# Designing an antibody Fv against GTP-dependent dephospho-CoA kinase

The target is GTP-dependent dephospho-CoA kinase from *Pyrobaculum arsenaticum*.

Target sequence: MTCYKLSRRRDLFAFPYPLTVWRDPPRSVEVVRDFVESYDIRHIYTVGDVVTRNFLEYGLAPTSVAVDEKTRRGIKVEGLGLYKRVIRVNNPPGYITEEAWAAVEEAVEGGVLIKVDGEEDMLSLAFIKLAPPRSVVAYGHYLGALVAIPVDWYRDSILRLFNYLEQCQQKA

Starting heavy and light chains, each numbered sequentially: VH: EVQLLESGGDLVQPGGSLRLSCAASGFTFSSYAMSWVRQAPGKGLEWVSAISGSGGSTNYADSVKGRFTISRDNSQNTLYLQMNSLRVEDTAVYICAKDWGYSYGYFDYWGQGTLVTVSS VL: DIQMTQSPSSLSASVGDRVTITCRASQGISNYLAWFQQKPGKAPKSLIYAASSLQSKVPTQFSGSGSGTDFTLTISSLQPEDFATYYCQQYNSYPLTFGGGTKVEIK

The predicted pose of the binder on its target:
């Protein structure tokens, strides 16, 4: 997959796409769990340290996860040692690098922890593009909500955001 | 260091009841589905039952439906199997298995098992 | 219910042999197939998930292939520690089901 860089219309990337849950954990995770159980979701992917911690802590273990290496004050993500395949990637803010694409390609098969040097939030788009049927991709909204994208319903709509990305040349 | 330790296996008569336990440690128990898998002496593996991480969803093999009940206590990190109306063909080693995810169906860790003998 | 037919039920082989075990699902299961190894008196050990993905710390002589209904476990060069019984397992849908097993014995 080619490197992409966020170019314009950043407001569209911040839009609270369905499903957006405006509840604090554990209630936010419980809503997603009810959806997962009701619609026979097979794969759960989390992007971000807070989302990943909340899913692991409140009983909805992700298939694979992506976190950055920055420790937020007071935030610990317990249970990451159960992901036996660890992939480290460099991913600058606003980018989806070639190595980030390659990591997500492996991670959609499951059991992967992606540790991102840089920012991991754009990897949610890579997960949404590459996730198999019956998947949910979850990430945090900057206003504090949980966004959980069921790809069977919303993949094509969200992938139109690639129209606002530029291709880039990733140097080794 | 995931550990799964089964207990409660015993010798019982046909028609009897038995409750198995599996003590879990080394992971956030409530995040993962759990299963019971059994193996009759000299035979292959047979999946028995699964329960989601919250306990909100359960599934059973046809051979045990209506007789076995899977449950969990997330505050005690313990999985249970209540076995009623036991039959000779239920004789097996019962093995606790950790699901890889919330209800994925693939097992990454296994206990050593506890022997249930139903003798007529 | 999805029936898993595993063959052969047993085989004899020598150290260094290439061993192939097959597993067939009664209906399509995509790549939702796992392989397990079990030695006598021991718990099963996971080898492969997603038909072809090697579990961590599993030796590279093990490989898996297939999609849909037909799947294969290959041991490229049999080692002394590989004499065991092997099971396939589908996890496409409940009830979860195992193949009947393949016992790999020393010739």
């Amino acid at each position: 997959m080619t490197c992409y860089k966020l170019s314009r219309r950043r407001d569209l990337f911040a839009f609270p796409y369905p499903l957006t849950v405006w509840r604090d954990p554990p209630r936010s995770v419980e809503v997603v769990r009810d959806f997962v159980e009701s619609y026979d979701i097979r794969h759960i992917y989390t992007v971000g340290d807070v989302v990943t911690r909340n899913f692991l802590e409140y009983g909805l273990a992700p298939t694979s996860v992506a976190v950055d290496e920055k420790t937020r004050r007071g935030i610990k993500v317990e249970g990451l040692g159960l992901y036996k395949r660890v992939i480290r990637v460099n991913n600058p803010p606003g980018y989806i690098t070639e190595e980030a694409w390659a990591a997500v390609e492996e991670a959609v098969e499951g059991g992967v922890l992606i540790k991102v040097d840089g920012e991991e939030d754009m990897l949610s788009l890579a997960f949404i593009k590459l996730a198999p049927p019956r998947s949910v991709v979850a990430y945090g909204h900057y206003l504090g909500a949980l966004v959980a994208i069921p790809v069977d319903w919303y993949r094509d709509s969200i992938l139109r955001l690639f129209n606002y990305l530029e291709q880039c040349q990733q140097k080794a | 260091e995931v550990q799964l330790l089964e207990s409660g296996g015993d010798l019982v008569q046909p028609g009897g009841s038995l409750r198995l336990s599996c003590a879990a440690s080394g992971f956030t128990f409530s995040s993962y589905a759990m299963s019971w898998v059994r193996q009759a002496p000299g035979k292959g593996l047979e999946w028995v039952s699964a329960i989601s991480g919250s306990g909100g969803s359960t599934n059973y093999a046809d051979s045990v439906k209506g007789r076995f009940t899977i449950s969990r206590d997330n505050s005690q990190n313990t999985l249970y199997l209540q076995m009623n109306s036991l039959r000779v063909e239920d004789t097996a080693v019962y093995i606790c298995a950790k699901d890889w995810g919330y209800s994925y169906g693939y097992f990454d860790y296994w206990g050593q098992g506890t022997l249930v003998t139903v003798s007529s | 219910d999805i029936q898993m037919t595993q063959s052969p039920s047993s085989l004899s082989a020598s150290v260094g042999d290439r061993v192939t075990i097959t597993c067939r699902a009664s209906q399509g299961i995509s790549n939702y197939l796992a392989w397990f190894q079990q030695k006598p008196g021991k718990a099963p050990k996971s080898l492969i998930y997603a038909a072809s993905s090697l579990q961590s710390k599993v030796p590279t002589q093990f490989s898996g292939s297939g999609s849909g209904t037909d799947f294969t476990l290959t041991i490229s060069s049999l080692q002394p520690e590989d004499f065991a019984t092997y099971y396939c397992q589908q996890y496409n849908s409940y009830p979860l089901t195992f193949g009947g097993g393949t016992k790999v014995e020393i010739k």

All structures and binding outcomes here are computed, not measured.

## Trial 1: heavy S103R

Heavy S103 has no steady contact with the target. Would the heavy S103R variant be preferred over the starting design?

Prediction: No, neither is expected to bind better.

The arginine forms a salt bridge with target D40, rests against E37 and hydrogen-bonds to the V36 backbone. Meanwhile, heavy S31 loses target G59 and A61, which may cancel the gain. The starting design remains the running best.

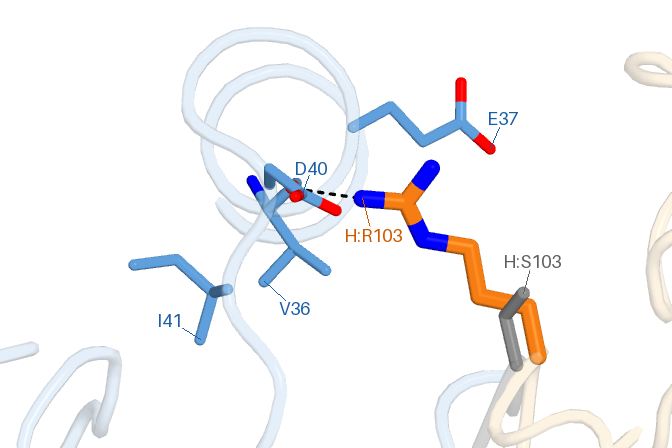
Heavy S103R, with the old side chain gray, the new one orange, and target V36, E37, D40 and I41 blue. Dashes in these pictures mark polar contacts in a single prediction; the text goes by what most predictions agree on, which may be fewer bonds.

## Trial 2: heavy S57R/G101F and light S93D

Heavy S57, heavy G101 and light S93 only graze target E37, A61 and R42, respectively. True or false: these edits weaken predicted binding.

Prediction: False, modelled binding becomes far stronger.

Heavy F101 nestles among target P62, T63, L82, Y83 and G111, plausibly filling space that glycine leaves empty. Salt bridges join heavy R57 to target D40 and light D93 to target R134. Both burial and charge pairing may help, but no edit is isolated. All three enter the running best.

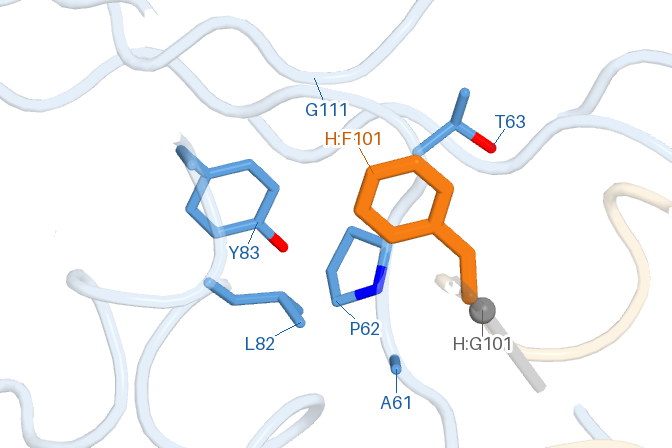
Heavy G101F with target A61, P62, T63, L82, Y83 and G111.

## Trial 3: light A50R

Light A50, in CDR-L2, just brushes target E109. Does predicted binding go down after light A50R?

Prediction: Yes, it probably does, and the edit is dropped.

The arginine pairs with target E109, hydrogen-bonds to the V108 backbone and touches P132. However, heavy Y32 loses target L82 and heavy S52 loses target E37. Accommodating the long side chain may shift the heavy chain.

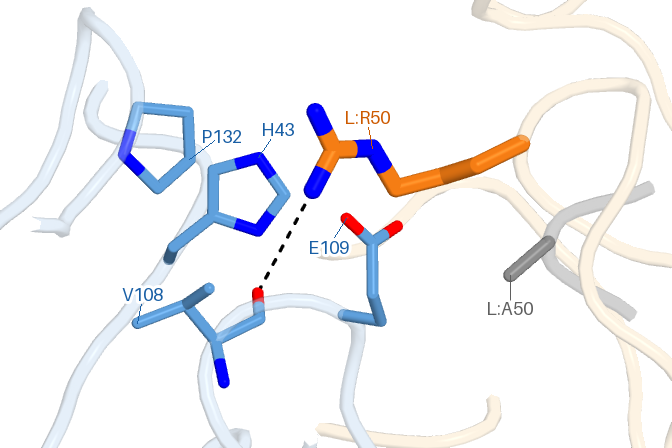
Light A50R with target H43, V108, E109 and P132.

## Trial 4: heavy N59Y

Heavy N59 makes no lasting target contact. Would heavy N59Y be preferred over the running best?

Prediction: No, computed binding is about equal, so asparagine stays.

The tyrosine hydrogen-bonds to target D40, but heavy R57 loses its salt bridge to that same residue. This looks like an exchange of partners.

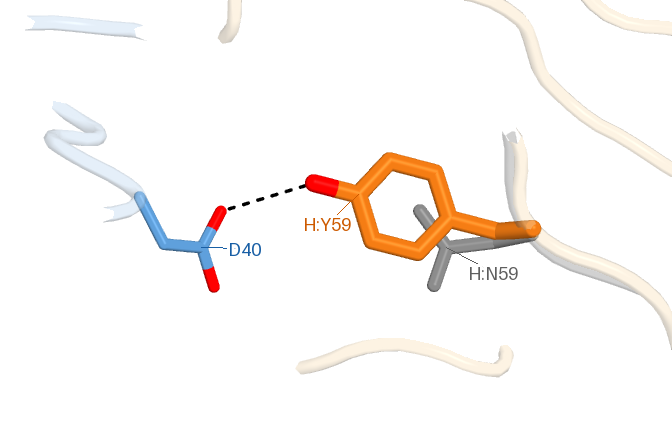
Heavy N59Y with target D40.

## Trial 5: light S53K

Light S53, in CDR-L2, scarcely reaches target E109. True or false: light S53K makes a weaker predicted binder.

Prediction: False, it is expected to bind slightly more strongly, and the edit is kept.

Lysine lies against target E109, where its positive charge plausibly suits the acid even without a salt bridge. Heavy S31 also gains hydrogen bonds to the target backbone at L56 and L60. Heavy R57 loses its pairing with target D40, perhaps limiting the benefit.

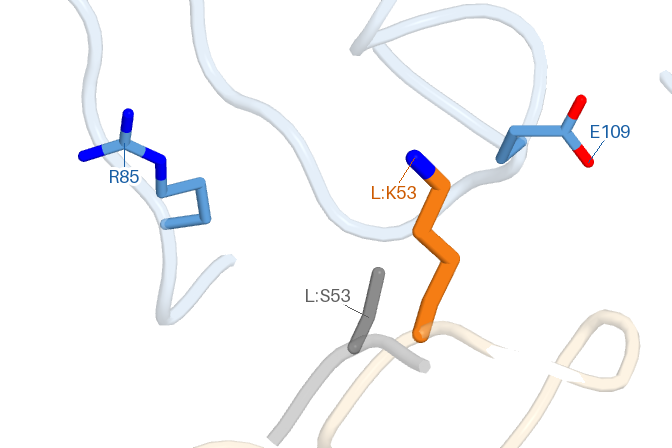
Light S53K with target R85 and E109.

## Trial 6: heavy T28K/S30R

Heavy T28 skims target L56 and E57, while heavy S30 skims target G59. Does modelled binding fall with heavy T28K/S30R?

Prediction: No, it stays level, and neither edit is kept.

Heavy K28 forms a salt bridge with target E57. Heavy R30 hydrogen-bonds to that residue's backbone and meets target Y58 and G59. Such contacts may only repay the cost of ordering and desolvating flexible, charged side chains.

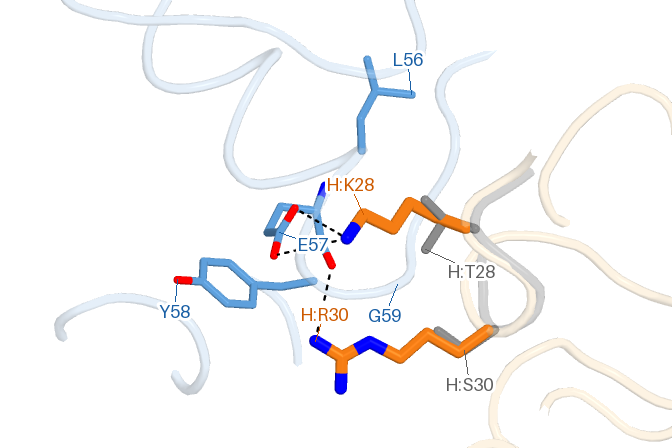
Heavy T28K/S30R with target L56, E57, Y58 and G59.

## Trial 7: heavy S103F

Heavy S103 now hydrogen-bonds to the backbone of target I41 and, through its own backbone, to target R42. Would heavy S103F be favored over the running best?

Prediction: No, the two are expected to bind about equally, so serine stays.

The ring makes only glancing contact with target I41 and R42, while heavy R57 regains its salt bridge to target D40. With serine, arginine and phenylalanine faring alike, this side chain seems to matter little.

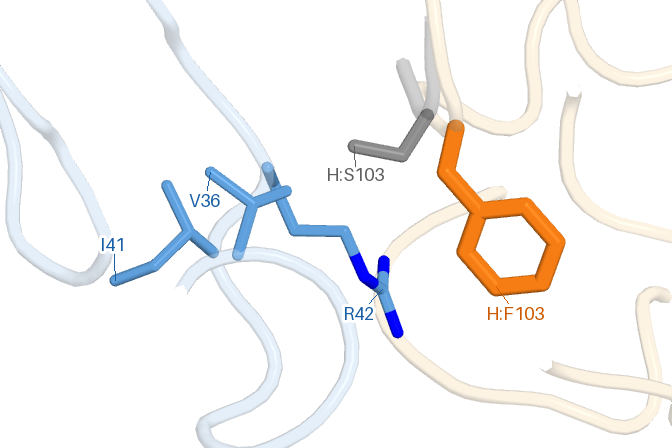
Heavy S103F with target V36, I41 and R42.

## Trial 8: light N92E

Light N92, in CDR-L3, uses its backbone to hydrogen-bond with target R42 and R134. True or false: light N92E weakens computed binding.

Prediction: True, though only slightly, and the edit is set aside.

Glutamate keeps the backbone bond to target R42 and adds a salt bridge there, but the bond to R134 disappears. Heavy F101 also loses target Y83. The new charge pair apparently cannot cover the losses.

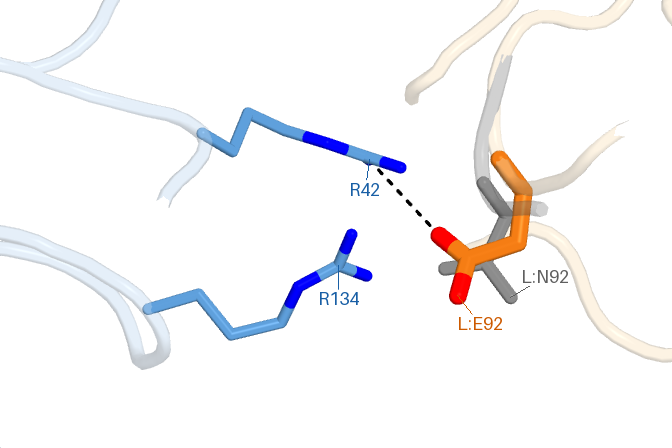
Light N92E with target R42 and R134.

## Trial 9: light S30R/S56D/N92Y

Light S30 has no stable target partner, light S56 leans on target K84, and the light N92 backbone bonds to target R42 and R134. Does predicted binding drop after these edits?

Prediction: No, it holds about steady, and the running best is unchanged.

Light R30 reaches target P132, while light D56 and Y92 repeat their predecessors' contacts. Heavy S31 loses hydrogen bonds to the target backbone, possibly offsetting any gain.

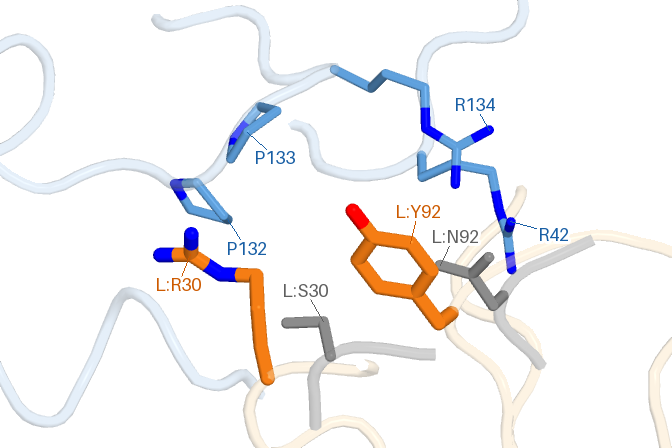
Light S30R/N92Y with target R42, P132, P133 and R134.

## Trial 10: heavy S31N/S103F and light Y32W/S56D

Heavy S31 bonds to the target backbone at L56, G59, L60 and A61, and heavy S103 to target I41 and R42. Light Y32 grazes target H43, P133 and R134, and light S56 touches target K84. Would this variant be preferred over the running best?

Prediction: Yes, it is modelled to bind slightly better, and all four edits carry forward.

Light W32 spreads its larger ring over target H43, E109 and P132. Heavy N31 and light D56 preserve the earlier contacts, while heavy F103 keeps only the backbone bond to target R42. Salt bridges link light K53 to target E109 and heavy R57 to target D40. Tryptophan's broader surface is a plausible contributor, but its share cannot be separated.

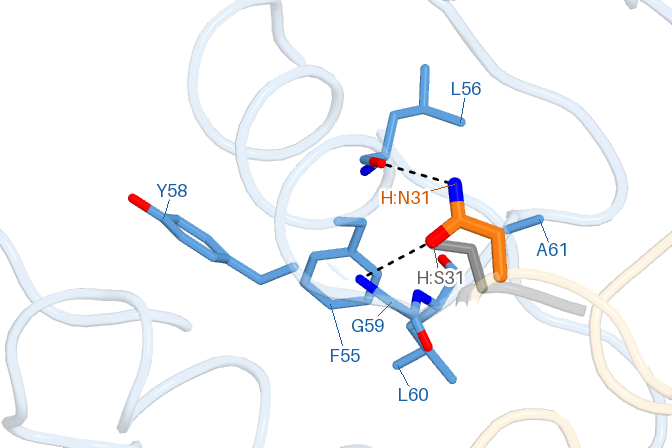
Heavy S31N with target F55, L56, Y58, G59, L60 and A61.

## Trial 11: light L96Y

Light L96, in CDR-L3, has no persistent target contact. True or false: light L96Y weakens predicted binding.

Prediction: False, modelled binding hardly shifts, and leucine stays.

Tyrosine only just reaches target R42, seemingly too little to matter, and the heavy chain trades some contacts for others.

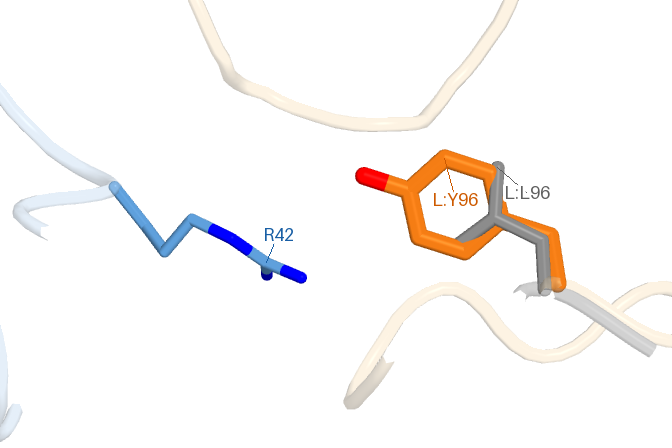
Light L96Y with target R42.

## Trial 12: heavy Y102F

Heavy Y102 sits against target R33, V36, E37, G59 and L60, hydrogen-bonding to E37. Does computed binding decline when heavy Y102F removes the hydroxyl?

Prediction: No, it rises slightly instead, and the edit joins the running best.

The ring now settles among target V36, I41, I44 and L60, and the residue's backbone bonds to that of target A61. Without a hydroxyl needing a polar partner, it probably fits this hydrophobic patch better.

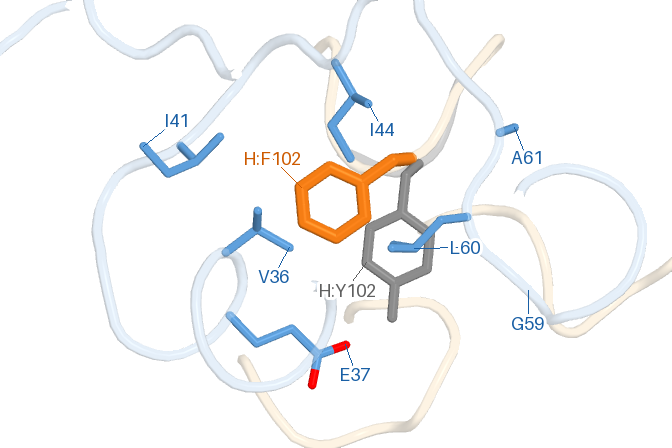
Heavy Y102F with target V36, E37, I41, I44, G59, L60 and A61.

## Trial 13: heavy N31Q/F101Q

Heavy N31 bonds to the target backbone at L56 and G59, and heavy F101 contacts target P62, T63, L82, Y83 and G111. Would heavy N31Q/F101Q be preferred over the running best?

Prediction: No, the running best is expected to bind far better and is retained.

Heavy Q101 hydrogen-bonds to the target backbone at P62 and T63 but gives up L82, Y83 and G111. Heavy Q31 keeps the bond to target L56 and loses the one to G59. Lost aromatic packing is the likeliest cause, though neither edit is tested alone.

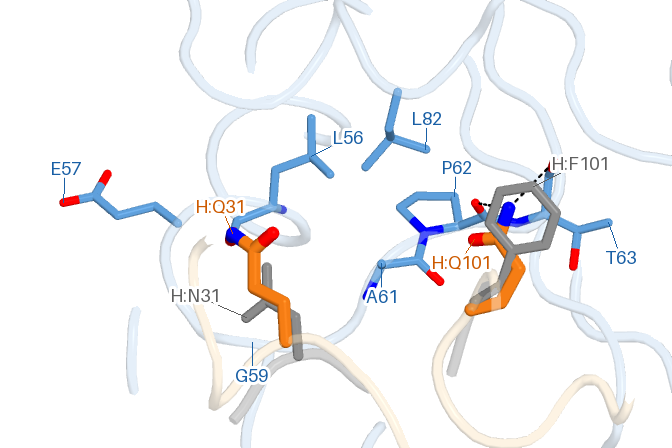
Heavy N31Q/F101Q with target L56, E57, G59, A61, P62, T63 and L82.

## Trial 14: heavy N31S/F102Y

Heavy N31 bonds to target L56 and G59, and heavy F102 lies among target V36, I41, I44 and L60. True or false: restoring both starting residues weakens predicted binding.

Prediction: True, modelled binding is weaker, and both edits are dropped.

Heavy Y102 regains its hydrogen bond to target E37 and leaves I41 and I44, while heavy S31 keeps the bonds to target L56 and G59. This fits the preference for phenylalanine in trial 12, although heavy position 31 may also contribute.

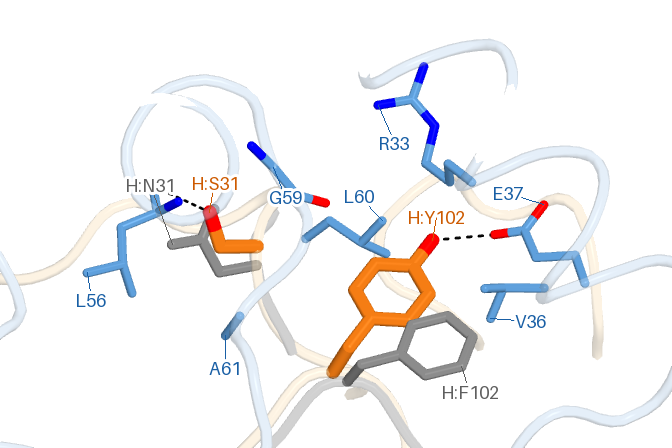
Heavy N31S/F102Y with target R33, V36, E37, L56, G59, L60 and A61.

## What does this target want from a binder?

The overall best comes from trial 12 and carries heavy S31N/S57R/G101F/Y102F/S103F and light Y32W/S53K/S56D/S93D. It is predicted to bind far better than the start, with a confidently modelled interface.

Final sequences: VH: EVQLLESGGDLVQPGGSLRLSCAASGFTFSNYAMSWVRQAPGKGLEWVSAISGSGGRTNYADSVKGRFTISRDNSQNTLYLQMNSLRVEDTAVYICAKDWFFFYGYFDYWGQGTLVTVSS VL: DIQMTQSPSSLSASVGDRVTITCRASQGISNWLAWFQQKPGKAPKSLIYAASKLQDKVPTQFSGSGSGTDFTLTISSLQPEDFATYYCQQYNDYPLTFGGGTKVEIK

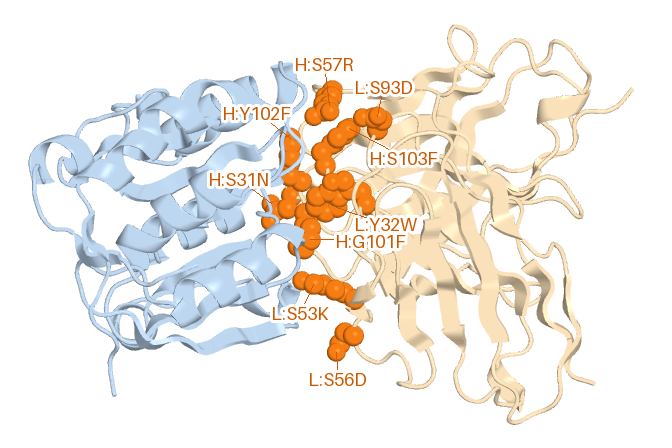
The final complex, with the target pale blue, the binder pale orange and side chains that differ from the start as orange spheres.

The predictions favor nonpolar rings at heavy 101, against target P62, L82 and Y83, and at heavy 102, against target V36, I41, I44 and L60. Around them, the favored design matches charges: heavy R57 with target D40, light K53 with target E109, and light D93 with target R134. It also places a broad ring at light 32 and a small polar side chain at heavy 31, and holds target R42 through backbone bonds from both chains. Among the retained edits, only light S53K and heavy Y102F show a predicted benefit on their own.

The predictions argue against polar groups at heavy 102 and probably heavy 101, mildly against glutamate at light 92, and tentatively against arginine at light 50. They give little reward for an extra salt bridge or hydrogen bond that comes at the expense of existing contacts.